Student: Our target is EsaG, a type VII secretion system protein from Staphylococcus aureus. The site combines acidic helices, a glycine-rich strand edge and nearby loops, and we begin with an 83-residue minibinder.

Target: MTFEEKLSKIYNEIANEISSMIPVEWEKVYTMAYIDDGGGEVFFNYTKPGSDDLNYYTNIPKEYNISVQVFDDLWMDLYDLFEELRDLFKEEDLEPWTSCEFDFTREGELKVSFDYIDWINSEFGQIGRQNYYKYRKFGILPETEYEINKVKEIEQYIKELEE

Starting binder: MSFRNREGKIYIVAGEVKDENGNISFRLKLAANADDKEAVEKYIERAADNIIEALESGKISKEEAIELLLELKAFAEEYRAKH

This is the structural model for those sequences.
Amino acid sequence: MTFEEKLSKIYNEIANEISSMIPVEWEKVYTMAYIDDGGGEVFFNYTKPGSDDLNYYTNIPKEYNISVQVFDDLWMDLYDLFEELRDLFKEEDLEPWTSCEFDFTREGELKVSFDYIDWINSEFGQIGRQNYYKYRKFGILPETEYEINKVKEIEQYIKELEE
Amino acid sequence: MSFRNREGKIYIVAGEVKDENGNISFRLKLAANADDKEAVEKYIERAADNIIEALESGKISKEEAIELLLELKAFAEEYRAKH
């Protein structure tokens, strides 16, 4: 298989896995993965038809009466797919990405973006990174001054990297 | 908090962080290669840092943070004894 064919296959597997994790009608999915050689994380938010409200994926088991253990197994499968995607870059002698945005719609639109910032080894933890992601992408600020200040610190860090 | 070993990976799944309405605003989930001691130690440290960040962000109580850190410590001791 060509690189493009392998890439398309993994993209379809990721979209199908996330779709299987959402037990109701959805319209848009916004996914982020942070991965380095030692491990990482993945999370997503989805919207329902007719609404721009973001639904954070970890609420699915409680909202729809799904076993947390079953849902965590699905999450592990999703994480493994993103690791497979990163491993494909290594196999092809491409620089492995450190973050991946994976956004798709029910209509079949897909936008994938990669980043090479070393987020996992930065001073910014998972909460700060997710808050910055929501701010950058949706204009949503966190609730507390501590969290807001952390988002501003990350924004400044990014500006300094671009210089 | 749970620690799952599956196909050579350790999955660290910590407790829920909830907003004022009871909705989950964050859940600590990390994966690491079980065979890579340096990676596992790094991700144990990252998990601890994330718990402290949740506390500093006002997302968990001091009691919840202590419980999570004690669970993480117990995992780290068990992992090191095996490796």

Tutor: The structures and effects we discuss are computed predictions, plausible but unconfirmed by experiment. Each mutant is compared with the baseline, the best design so far. Substitutions are always in the binder.

Student: Does R6K sacrifice binding strength?

Tutor: No, predicted strength is preserved. On strand 1, arginine pairs with target D77 and D80, touches M76 and hydrogen-bonds to the D73 backbone. Lysine keeps only the D77 salt bridge, so the other contacts seem dispensable.

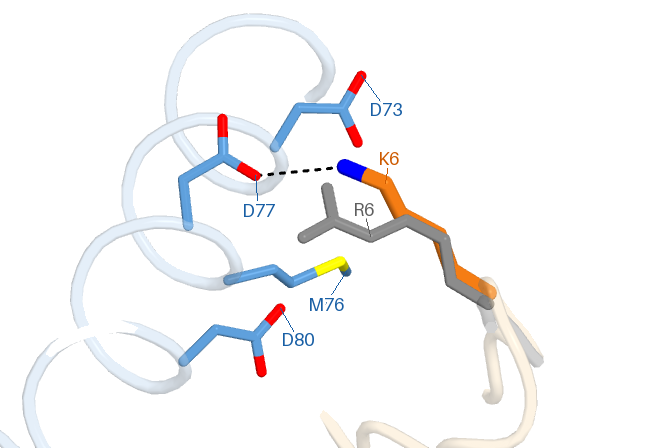
R6K, old side chain gray and new orange, with target D73, M76, D77 and D80 in blue. In every panel, a dashed line is a polar contact in that particular model; the text goes by what most predictions agree on, which may be fewer bonds.

Student: Is E53F favourable or unfavourable for binding?

Tutor: Neither; it looks neutral in the model. This helix 1 glutamate hydrogen-bonds to the target backbone from Q126 to G128. Phenylalanine instead rests against I127, G128, Y146, E147 and K150, apparently an even trade of polar bonds for packing.

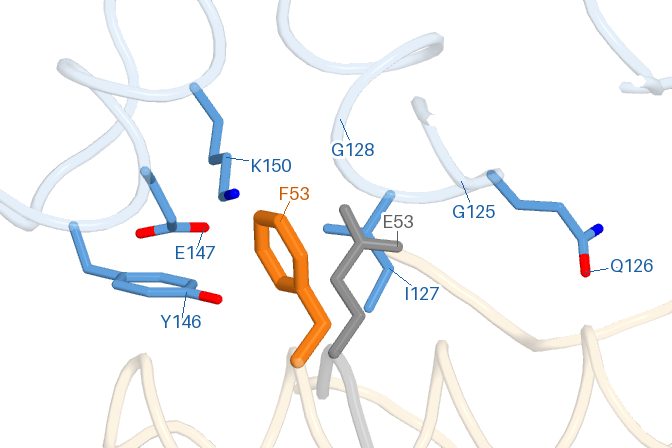
E53F with target G125 to G128, Y146, E147 and K150.

Student: How does predicted affinity change with S57A?

Tutor: Predicted affinity rises, and S57A joins the baseline. Both side chains sit on helix 1 against target Y146 and E147, so the contacts don't explain the gain. Alanine may help by favouring the helix and shedding a partly buried hydroxyl.

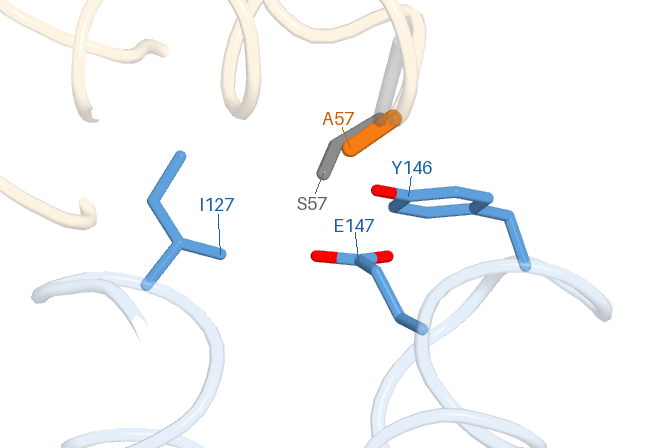
S57A with target I127, Y146 and E147.

Student: If we introduce K29F and Y43L, should we expect improvement?

Tutor: No, expect no meaningful change. On strand 3, phenylalanine stays against target W75 and replaces lysine's salt bridge to D72 with packing. On helix 1, leucine gives up tyrosine's hold on target D36, G38 to G40 and I120. A new salt bridge from binder R46 to target D36 may partly compensate.

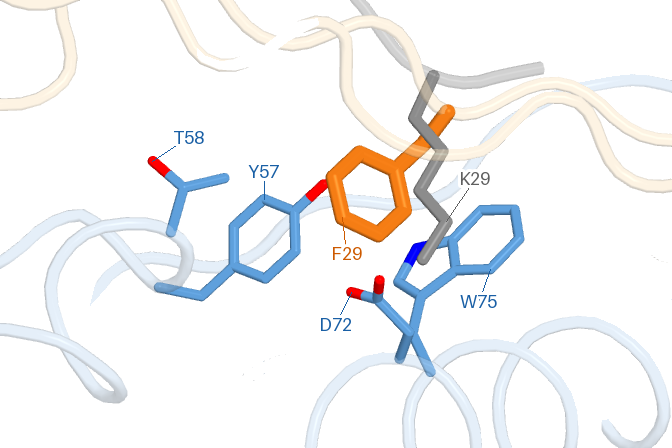
K29F with target Y57, T58, D72 and W75.

Student: Is the mutant with K29Q and Y43S an improvement over the baseline?

Tutor: No, it's predicted to be on par. Glutamine exchanges the salt bridge for hydrogen bonds to target Y57, W75 and the V42 backbone, while the small serine reaches only the G38 backbone. A gain at one position could be masking a loss at the other.

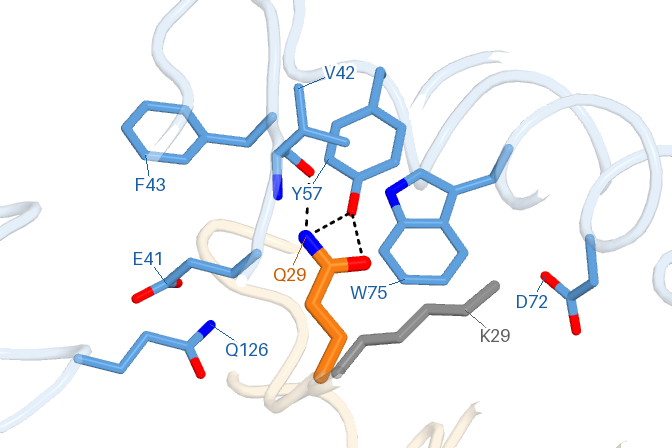
K29Q with target V42, Y57, D72, W75 and Q126.

Student: Do R4F and I24T together sacrifice binding strength?

Tutor: No, modelled strength is preserved. On strand 1, phenylalanine keeps contact with target M76 but cannot pair with D73. In a loop, threonine loses isoleucine's packing against target T58 and N59, but adds a hydrogen bond to N59.

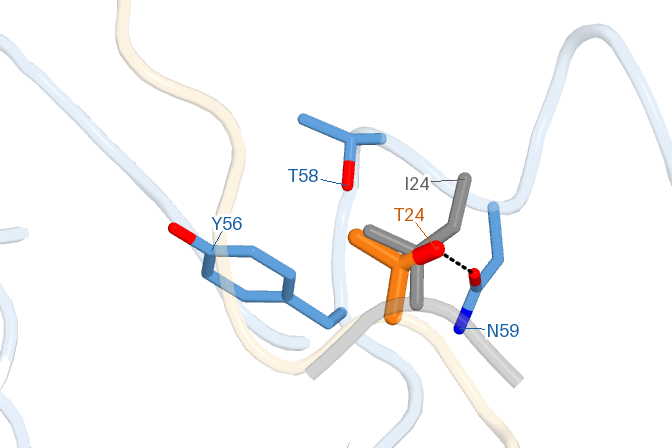
I24T with target Y56, T58 and N59.

Student: Would you call E53W favourable or unfavourable?

Tutor: Neither; the prediction is neutral. Tryptophan drops glutamate's hydrogen bonds to the target backbone and lies against I127, Y146 and E147. As with phenylalanine, aromatic surface seems to replace those bonds without bettering them.

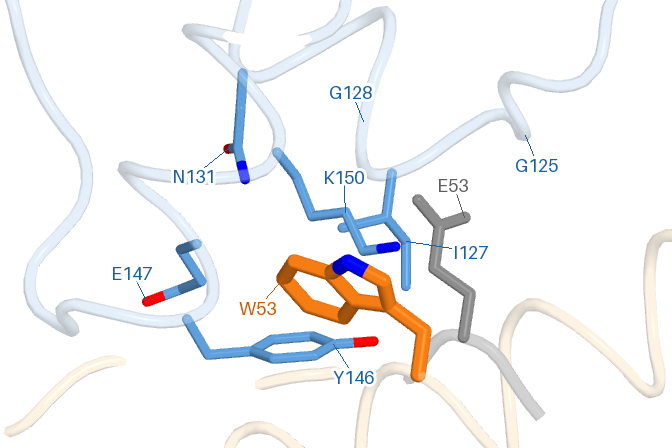
E53W with target G125, I127, G128, Y146 and E147.

Student: Describe the change in predicted affinity from S25I with K59T.

Tutor: Predicted affinity holds steady. Position 25, on strand 3, only grazes target Y56 and Q130 either way. Threonine removes the loop lysine's salt bridges to target E143 and E147, which may be worth little because water competes for those charges.

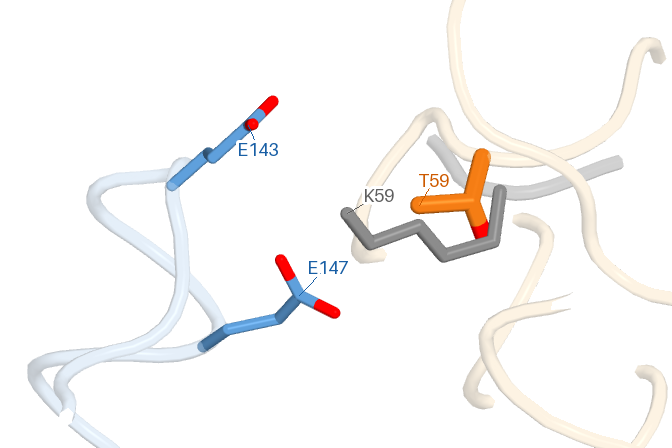
K59T with target E143 and E147.

Student: If we introduce L28Q, should the binder improve?

Tutor: Yes, improvement is expected, and L28Q is carried forward. Leucine and glutamine both merely brush target Q126 from strand 3, so direct contacts offer no clear explanation. An amide may suit that polar neighbour better. Elsewhere, binder Y43 gains packing against target D36.

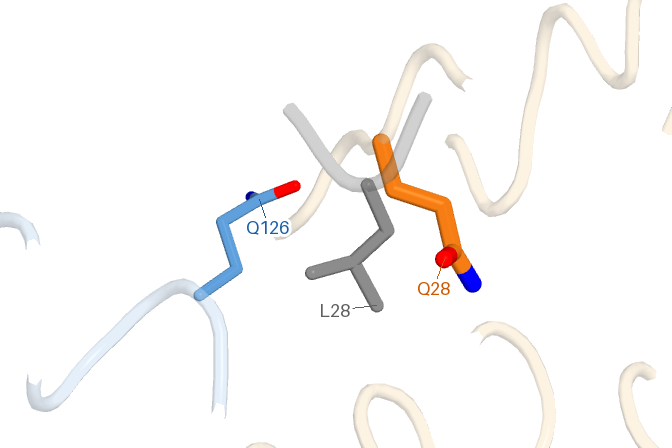
L28Q with target Q126.

Student: Is R27Y an improvement over this baseline?

Tutor: No, it's on par in the prediction. This strand 3 arginine forms a salt bridge with target D72. Tyrosine forfeits that, stays against T58 and hydrogen-bonds to Y56 and Q130, apparently a comparable set of contacts.

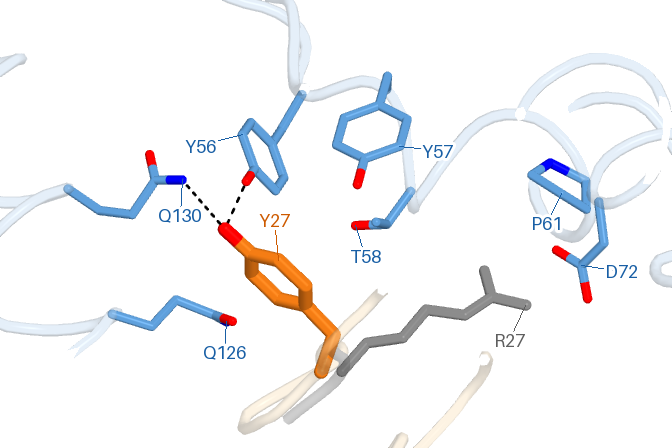
R27Y with target Y56, T58, D72, Q126 and Q130.

Student: Does Y43M sacrifice binding strength?

Tutor: Yes, predicted strength is sacrificed. Tyrosine covers target G38 to G40 and I120, hydrogen-bonding to D36 and the G39 and G40 backbone. Methionine finds no lasting contact. Glycines leave their backbone exposed, which plausibly suits a flat ring with a hydroxyl. Leucine and serine are tolerated here, but each comes with a K29 substitution that may offset the loss.

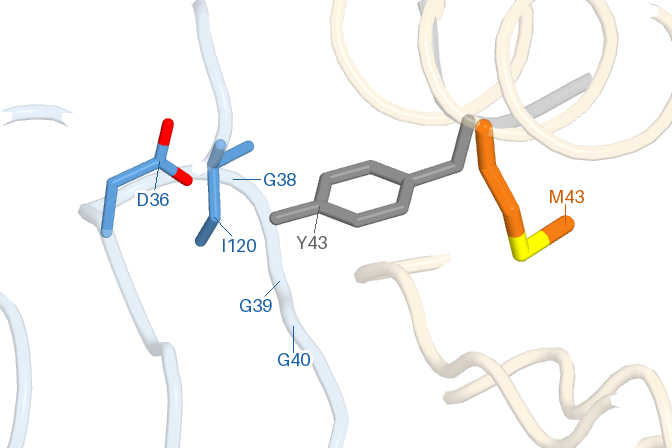
Y43M with target D36, G38, G39, G40 and I120.

Student: Is L30V favourable or unfavourable for binding?

Tutor: Unfavourable, the model predicts. Both residues touch target E41 from strand 3, but nearby binder N33 loses its hydrogen bonds to the target backbone at D37 and G38. Valine's branching close to the backbone might shift the strand. That is tentative, since neutral mutants also lose one or the other bond.

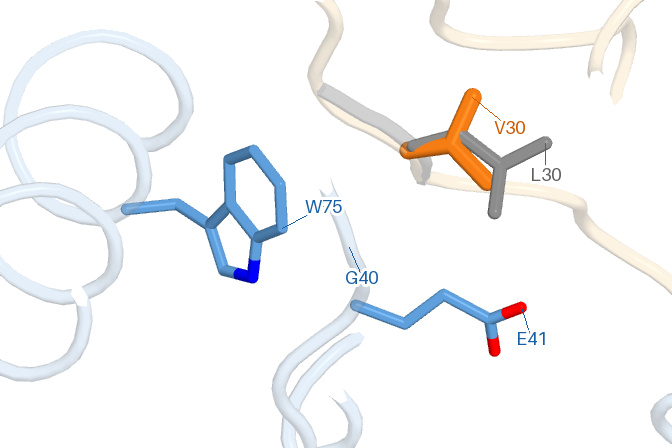
L30V with target G40, E41 and W75.

Student: What happens to predicted affinity with R4H?

Tutor: Predicted affinity is unchanged. Histidine, like phenylalanine earlier, keeps the contact with target M76 and loses the salt bridge to D73. That charge pair therefore seems optional.

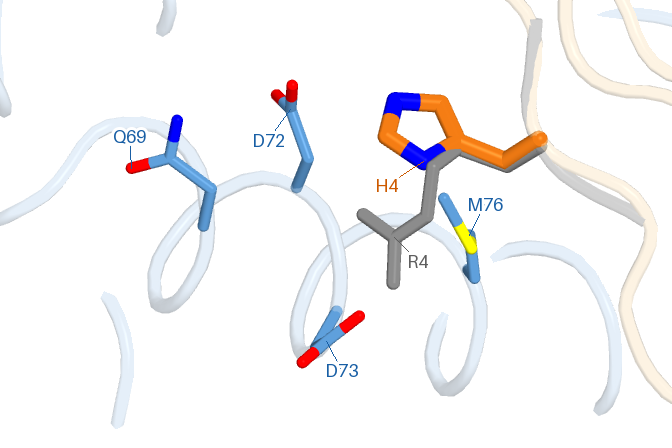
R4H with target Q69, D72, D73 and M76.

Student: Should we expect improvement from combining L30Y and E53F?

Tutor: No, expect much the same binding. Tyrosine leaves target E41 to pack against and hydrogen-bond with Q126, while phenylalanine again trades hydrogen bonds for packing around I127 and Y146. Position 30 thus need not be leucine, at least in this pairing.

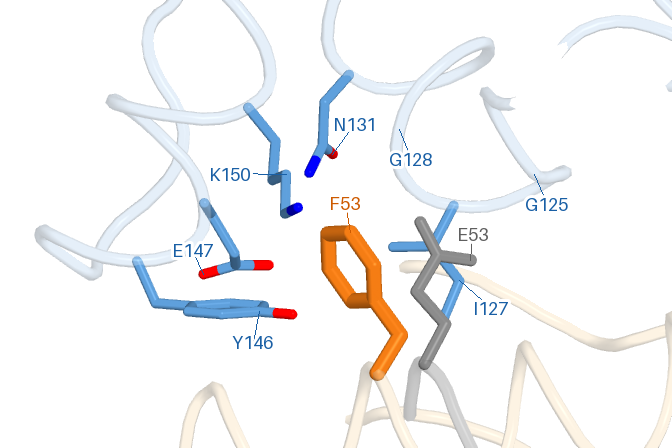
E53F with target I127, G128, Y146, E147 and K150.

Student: Is the S2Y mutant an improvement over the baseline?

Tutor: No, it's computed to be level. Serine on strand 1 scarcely reaches target D72, whereas tyrosine leans on it and donates a hydrogen bond. The new contact may only repay the cost of stripping water from the carboxylate.

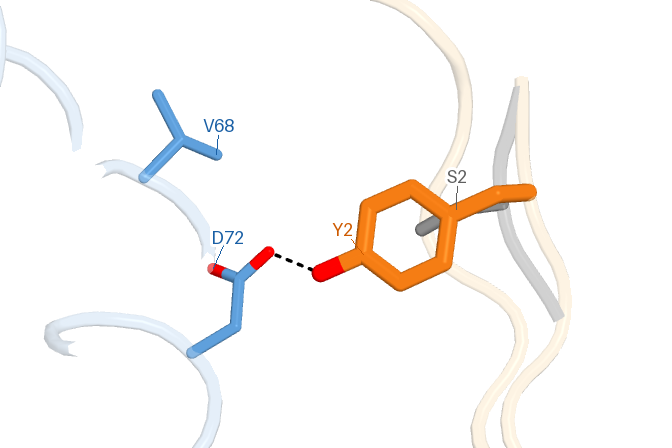
S2Y with target V68 and D72.

Student: Do V13T and R46E together sacrifice binding strength?

Tutor: No, predicted strength improves, and both are kept. On strand 2, threonine largely loses valine's contact with target D72. On helix 1, arginine only skims target I120 and N121, whereas glutamate meets Q126 and forms a salt bridge with R129. Matching that positive charge is a plausible cause, but neither substitution appears alone, so the credit belongs to the pair.

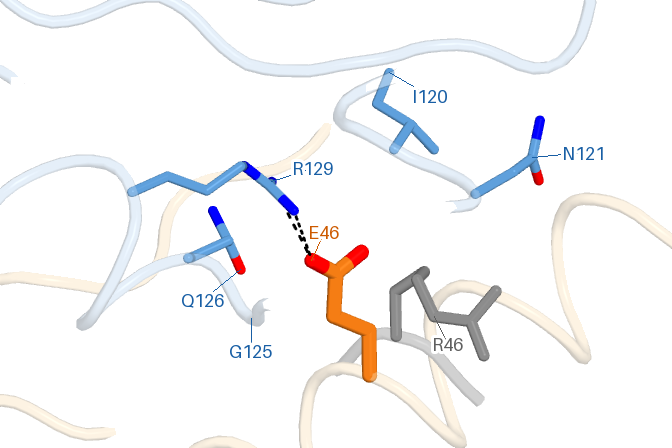
R46E with target I120, N121, Q126 and R129.

Student: Which design is best overall?

Tutor: The one carrying V13T, L28Q, R46E and S57A. It is predicted to bind far better than the start, with a confidently modelled interface in which binder Q28 now hydrogen-bonds to target Q126.

Final binder: MSFRNREGKIYITAGEVKDENGNISFRQKLAANADDKEAVEKYIEEAADNIIEALEAGKISKEEAIELLLELKAFAEEYRAKH

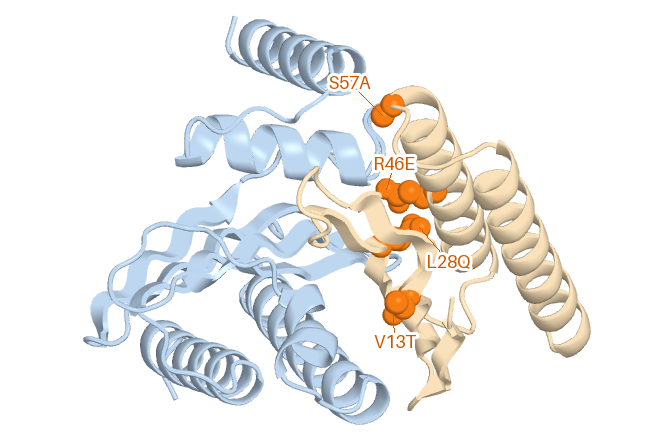
The final complex, target pale blue and binder pale orange, with the V13T, L28Q, R46E and S57A side chains as orange spheres.

Student: So what does EsaG want from a binder?

Tutor: The predictions favour backbone pairing from binder A31 and N33 to target G40 and G38, with binder Y43 covering that glycine-rich edge. Binder R4, R6, K9 and K29 offer positive charges to the acidic helix, though several of their salt bridges look dispensable, and Y11 rests on target W75 and M76.

Around target Q126, they favour the binder's aromatic F26 alongside polar Q28 and N50, plus an acidic E46 facing target R129, introduced together with binder T13. Against target Y146 and E147, position 57 prefers alanine to serine.

They argue against methionine at 43 and valine at 30. Adding aromatic rings at 2, 27 or 53 creates new contacts but brings no predicted gain in affinity.